# Mutations in a minibinder against a cyclophilin TM1367-like protein

The target is a bacterial cyclophilin TM1367-like domain-containing protein.

Target sequence: MAVLEFSVKATKRTELVPGNVILNIDLAVSYAEFLSMTKDLPQPLKCKFETPDGRTYEKPVGIAKGVGQMADARITMRNFPDEIPAGTRVTLL

Starting binder sequence: SFLEMNLEGLSEKEIEELIEQLKDVYKSLFGNEYDYDSPKLMKELKREYKVFKRVLRKLAKLYPKYRKMFKDMIKDVEELEKQQ

Predicted complex (target, then binder):
Amino acid sequence: MAVLEFSVKATKRTELVPGNVILNIDLAVSYAEFLSMTKDLPQPLKCKFETPDGRTYEKPVGIAKGVGQMADARITMRNFPDEIPAGTRVTLL
Amino acid sequence: SFLEMNLEGLSEKEIEELIEQLKDVYKSLFGNEYDYDSPKLMKELKREYKVFKRVLRKLAKLYPKYRKMFKDMIKDVEELEKQQ
């Protein structure tokens, strides 16, 4: 069956309200496919991150929900201080 | 942060860049499946929804060329809030 692993394509931080920073993580997988693969998993979705330089994190993530078209799946973490660079491997737990 | 921005007097290029940023905020704001008996997080989210709509309403008033797009985003936010 599915090993649920993805690669980080890009990240971006947003801060609508001061002090509330959201780290957005775009995955190399389509939004539609990601939703299908994760639909039956327990919430919150939990991910292991393995960066190219060897850092490891296990964190609950949000799944970005858009109105309109989203090409890539996006997951989110709030107030996460470290970088998650492109090429980071993301494994669903 | 968007709360601190002066939204008046933007060029078309600046408005288009801002719109791209707002689309990113929108995706992030409604993307959390909440773990959630966290009253603090829920309070933060409710404030962020309110602020986002306030910014969109102000932009809709200021920039007629983009008004329909901003109003459509407000409607989309309100629909998503109902699902929460």

All structures and binding outcomes described here are computed predictions, and none has been measured experimentally.

1. N32K is expected to be a weaker binder than the starting design, which remains the incumbent. The binder's loop residue Asn32 only grazes target Gly62 and Ile63. The lysine variant cannot be placed reliably on the target, so its contacts offer no explanation.

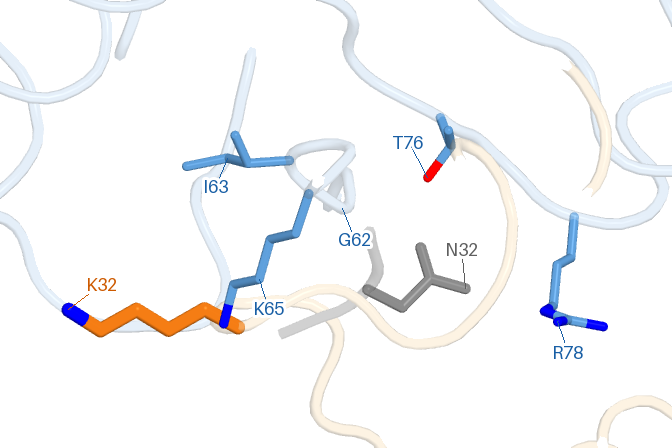
N32K overlaid on the earlier pose near target Gly62 and Ile63, with the old side chain gray, the new one orange and target residues blue. Only one of the repeated predictions is pictured each time, with dashes for its possible hydrogen bonds; some don't hold up in repeat predictions, and the text doesn't count them.

2. G31Y/E48L is also predicted to bind more weakly. In the incumbent, loop residue Gly31 skims target Ile63, Ala64 and Lys65, while Glu48 in helix 2 rests on target Val17 and forms a salt bridge with Arg78. The variant's placement is uncertain. Crowding by tyrosine and loss of the charge pair are both plausible causes, but cannot be separated.

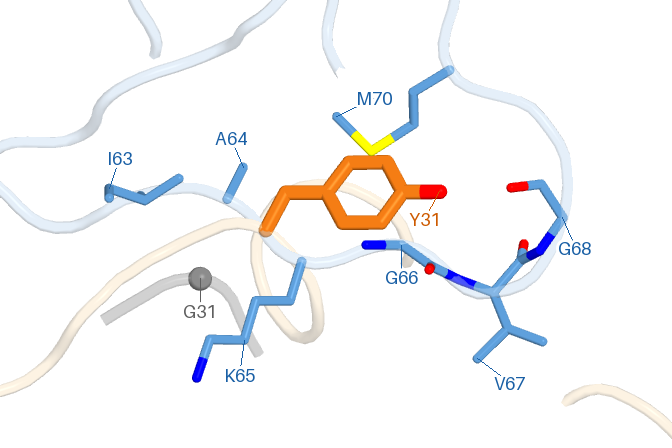
G31Y overlaid on the earlier pose, beside target Ile63, Ala64 and Lys65.

3. G31A leaves expected binding about the same and is not kept. Alanine replaces glycine's glancing contacts with packing against target Ala64 and Thr76, and binder Tyr34 reaches target Gln43. These additions bring no evident benefit in this background.

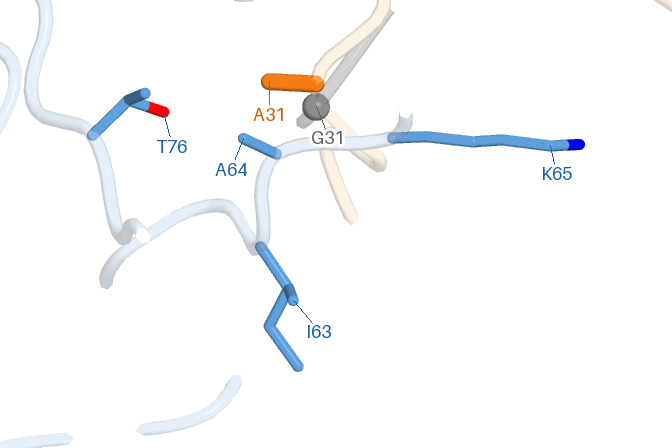
G31A with target Ile63, Ala64, Lys65 and Thr76.

4. L29E is expected to bind about as well as the incumbent, which stands. Leu29 in binder helix 1 lightly brushes target Leu16 and Arg78, whereas glutamate meets Ile22 and pairs with Arg78. Binder Tyr26, Lys27 and Ser28 lose contacts, which may offset the new salt bridge.

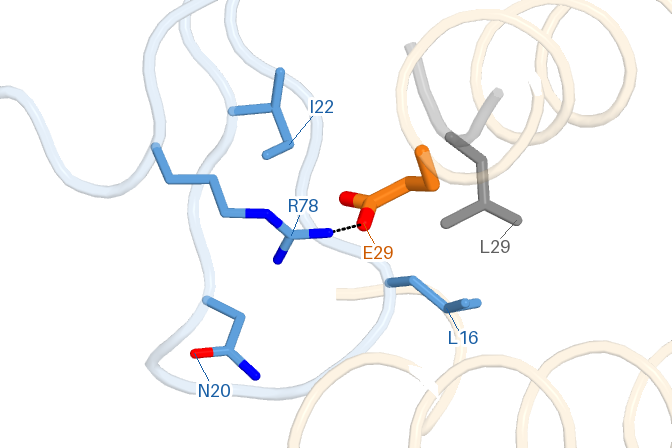
L29E among target Leu16, Asn20, Ile22 and Arg78.

5. K27Q/N32K is expected to be a stronger binder and becomes the incumbent. In binder helix 1, Lys27 lies against target Met70; Gln27 instead touches target Val67 and hydrogen-bonds to the Lys65 backbone through both its main chain and its side chain. Binder Lys32 forms a backbone hydrogen bond with target Ile63. Since N32K alone is unfavorable, K27Q makes the difference in this pair, perhaps by anchoring the binder along the target loop.

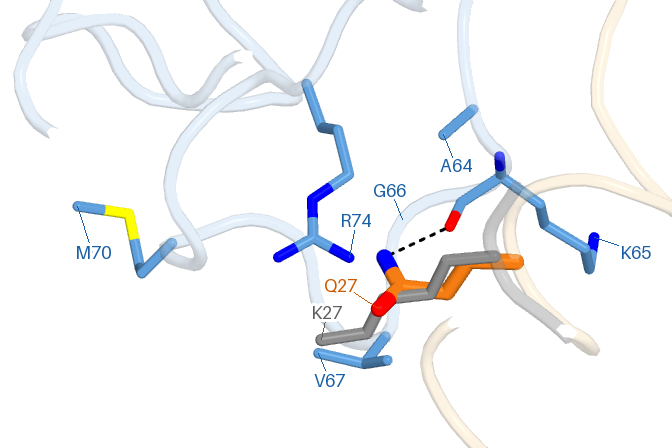
K27Q with target Lys65, Val67 and Met70.

6. With E33N, predicted binding is essentially unchanged, and the incumbent stays. The binder's loop residue Glu33 forms a salt bridge with target Arg78, while neutral asparagine only skims Gln43 and Gly62. New packing between binder Lys32 and target Ile63 may compensate.

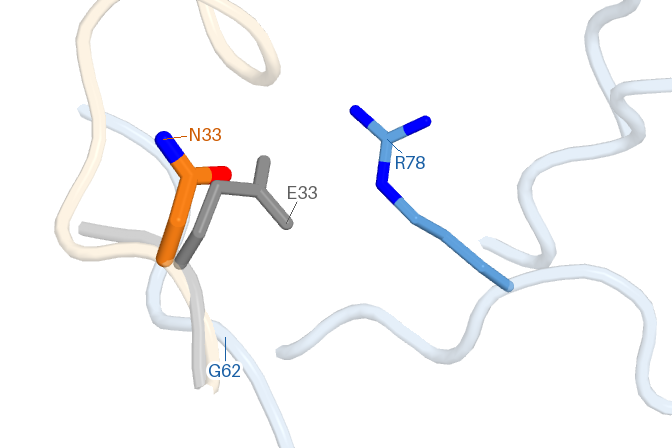
E33N near target Gly62 and Arg78.

7. E48D is expected to be a far weaker binder. Binder Glu48 lies against target Leu16 and Val17 and pairs with Arg78, but the variant has no dependable modelled position. Aspartate keeps the charge and is one methylene shorter, so reach may matter in this particular background.

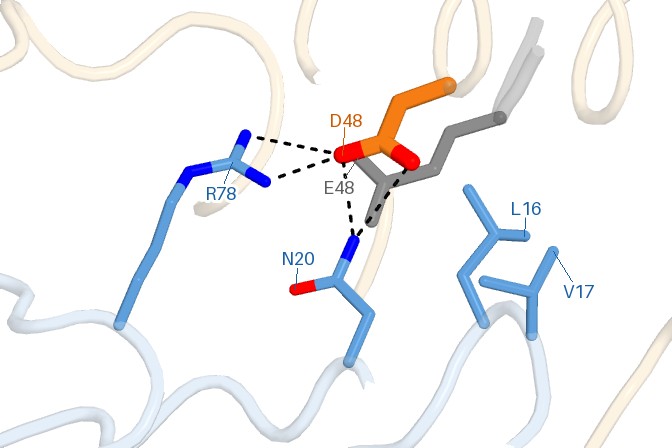
E48D with target Leu16, Val17, Asn20 and Arg78.

8. F2I yields a stronger predicted binder and is carried forward. In the binder's N-terminal loop, both residues contact target Leu16 and share a backbone hydrogen bond with Glu15. With isoleucine, binder Leu3 adds a backbone bond to target Leu16, and binder Ser1 and Glu4 reach target Val17 and Pro18, respectively. The β-branched side chain may favor an extended chain along this loop, outweighing hydrogen bonds lost at binder Gln27 and Ser28.

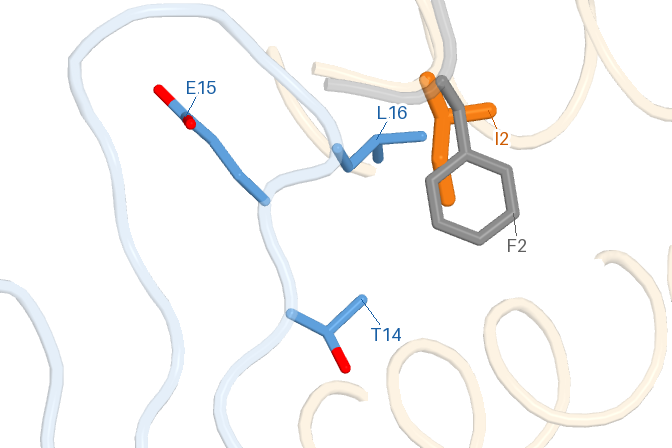
F2I beside target Thr14, Glu15 and Leu16.

9. A far weaker binder is expected from S1Y. Binder Ser1 fits against target Glu15, Val17 and Pro18. Tyrosine loses the Val17 contact, and binder Leu3 and Glu4 both part from target Pro18, suggesting that the bulky ring displaces the N-terminal segment.

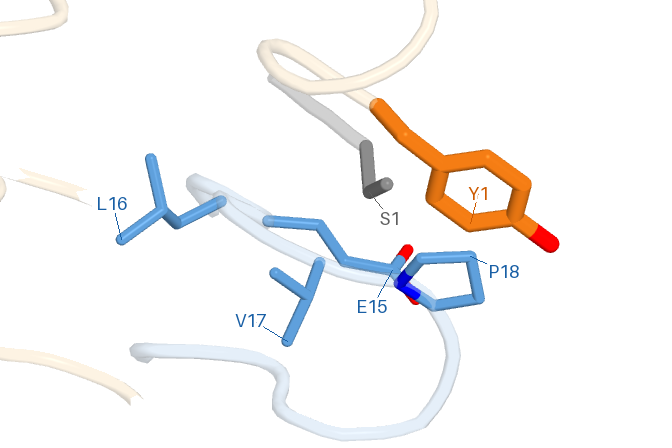
S1Y with target Glu15, Val17 and Pro18.

10. E48D, now in the background containing Ile2, is predicted to bind comparably to the incumbent and is not adopted. Binder Glu48 hydrogen-bonds to target Asn20 and pairs with Arg78; aspartate gives up the former, keeps the latter and touches Leu16. The contrast with design 7 suggests that a better-anchored N-terminus makes the shorter side chain tolerable.

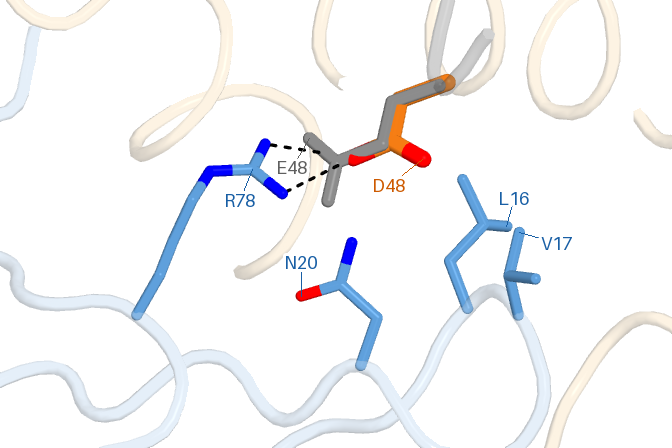
E48D near target Leu16, Asn20 and Arg78.

11. Y26L is expected to be a weaker binder. Either side chain in binder helix 1 contacts target Val67, but with leucine, binder Asp24 loses its backbone hydrogen bond to target Asn24, and binder Val25 leaves target Ile22. The aromatic ring may help seat the helix.

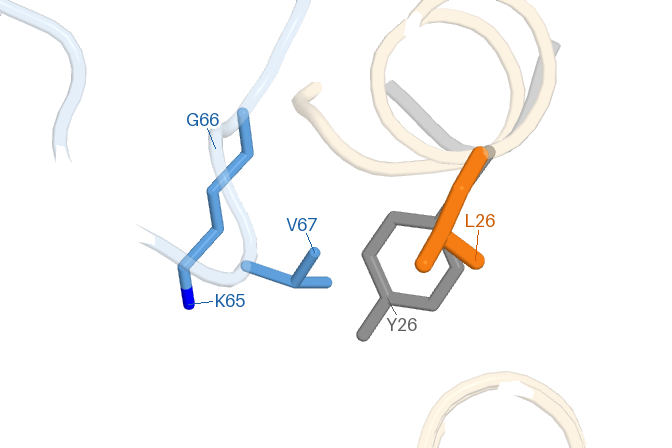
Y26L beside target Lys65, Gly66 and Val67.

12. F30E makes predicted binding far weaker. Phe30, at the end of binder helix 1, lies against target Lys65. Glutamate keeps that contact and bonds to the Lys65 backbone, but backbone hydrogen bonds from binder Gln27 to target Lys65 and from binder Asp24 to target Asn24 disappear. Replacing a hydrophobic ring with a charge may shift the helix.

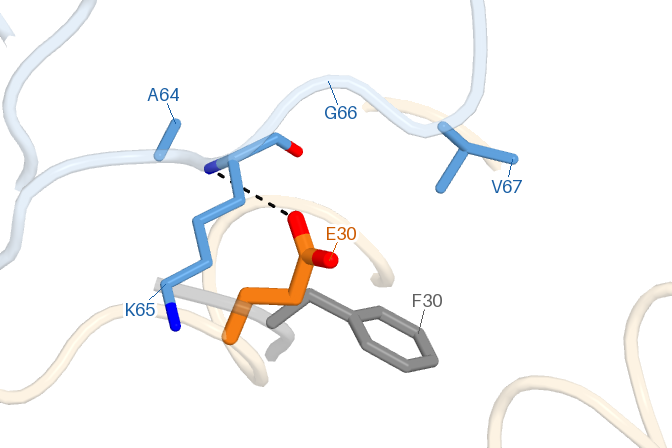
F30E with target Ala64, Lys65, Gly66 and Val67.

13. G31A, applied to the present incumbent, is expected to be a stronger binder and is retained. Where glycine makes only faint contact, alanine settles against target Gly62. Binder Ser28 gains a hydrogen bond to target Thr76, and binder Tyr26 and Glu33 meet target Gly66 and Gln43, respectively. The methyl group may fill a small space or stiffen the loop, although design 3 implies that the benefit depends on the intervening mutations.

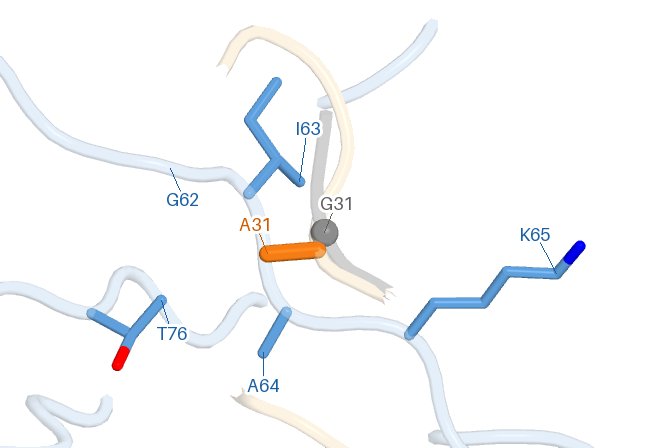
G31A near target Gly62, Ile63 and Thr76.

14. V25F/Q27I is predicted to be a far weaker binder. In binder helix 1, Phe25 keeps valine's contacts with target Leu16 and Ile22 and adds Thr14. Binder Ile27 touches target Met70 but lacks glutamine's hydrogen bonds to Lys65 and Arg74, and binder Ser28 parts from target Thr76. The lost polar contacts are a plausible cause, though neither mutation is tested alone.

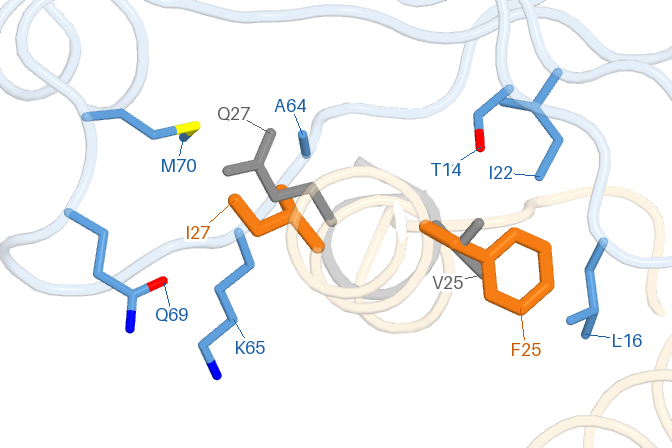
V25F/Q27I with target Thr14, Leu16, Ile22, Lys65 and Met70.

15. S1I weakens expected binding. Isoleucine at the binder's N-terminus touches target Glu15, Val17 and Pro18 just as serine does, so the contacts do not account for the decline.

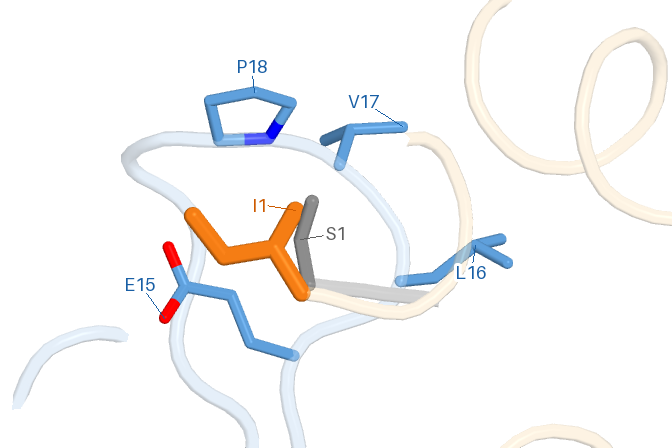
S1I beside target Glu15, Val17 and Pro18.

16. R47K makes little difference to predicted binding, and the incumbent holds. Both residues in binder helix 2 are long and positively charged and rest on target Val17, so they appear interchangeable here.

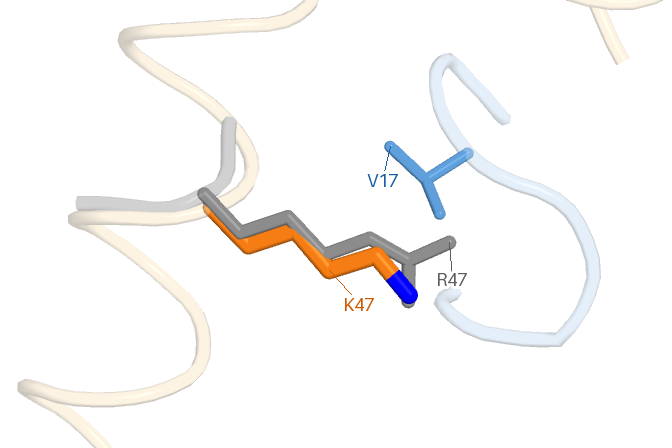
R47K with target Val17.

17. E33N, in the current background, is expected to be a stronger binder and becomes the incumbent. Binder Glu33 hydrogen-bonds to target Gln43 and touches Ile63; asparagine keeps the Ile63 contact and forms a main-chain hydrogen bond with target Leu45. The binder's Gln27 side chain also regains its bond to the target Lys65 backbone. Unlike in design 6, no salt bridge is sacrificed and a backbone pairing forms, which may explain the different outcome.

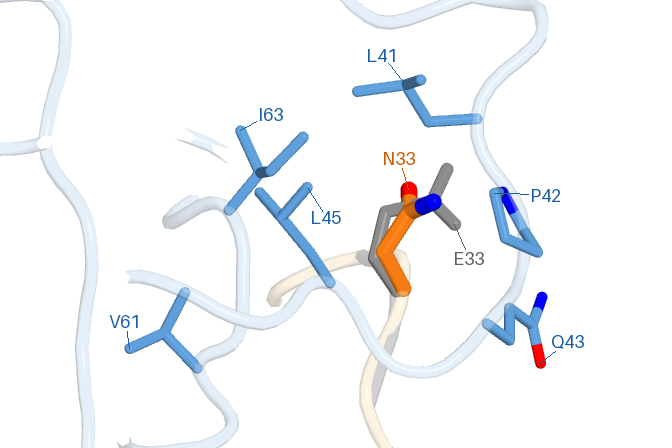
E33N among target Gln43, Leu45 and Ile63.

18. K23Y is expected to bind much like the incumbent and is not kept. Lys23 in binder helix 1 has no persistent target contact. Tyrosine reaches target Val67, but this apparently peripheral contact adds little.

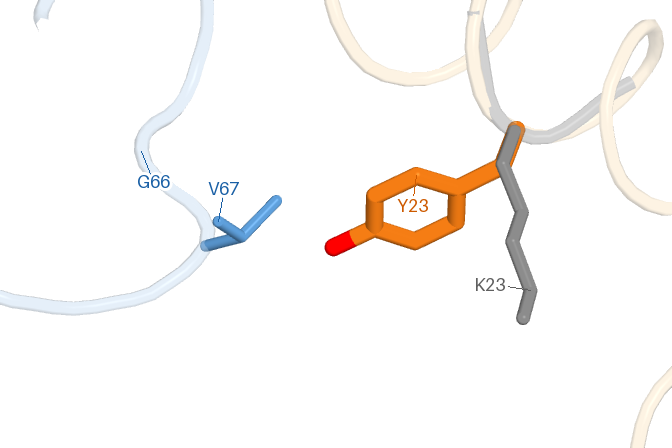
K23Y near target Gly66 and Val67.

The best overall is design 17, which carries F2I/K27Q/G31A/N32K/E33N. Its interface is modelled with confidence, and it is expected to be a far stronger binder than the start.

Final binder sequence: SILEMNLEGLSEKEIEELIEQLKDVYQSLFAKNYDYDSPKLMKELKREYKVFKRVLRKLAKLYPKYRKMFKDMIKDVEELEKQQ

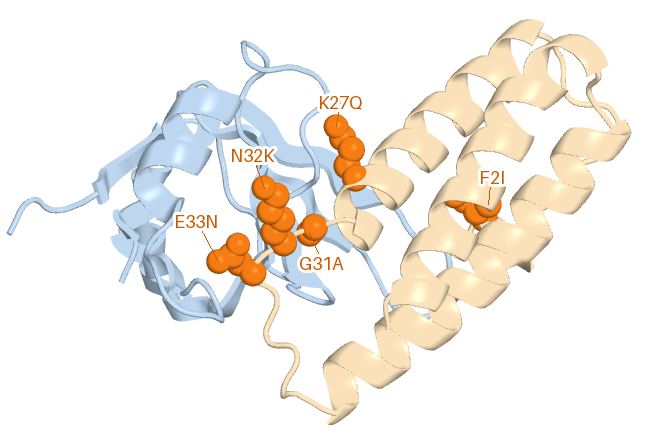
The final complex, with the target pale blue, the binder pale orange and side chains that differ from the start as orange spheres.

The predictions favor a binder that pairs its backbone with the target's in two regions. At the N-terminus, binder Ile2 and Leu3 bond to target Glu15 and Leu16, with isoleucine preferred to phenylalanine at position 2 and a small serine preferred at position 1. Further along, binder Gln27, Lys32 and Asn33 bond to target Lys65, Ile63 and Leu45, respectively. Neutral amides suit positions 27 and 33 and a methyl group suits position 31, although Ala31 and Asn33 help only once other mutations are present.

Around these anchors, the favored design covers target Leu16 with hydrophobic binder residues Val25, Val51 and Phe52, and sets its aromatic Tyr26 and Phe30 against target Lys65. Acidic side chains meet the target's positive charges: binder Asp24 pairs with target Lys12 and Arg74, and binder Glu48 with target Arg78, which also hydrogen-bonds to binder Ser28 and Tyr34. Glutamate is the safer choice at position 48, since aspartate is tolerated in only one of the backgrounds tried.

The predictions disfavor bulky residues at binder position 1, leucine at 26, glutamate at 30, N32K on its own, and the pairs G31Y/E48L and V25F/Q27I. An added side-chain contact is not expected to help when existing backbone hydrogen bonds are lost along with it.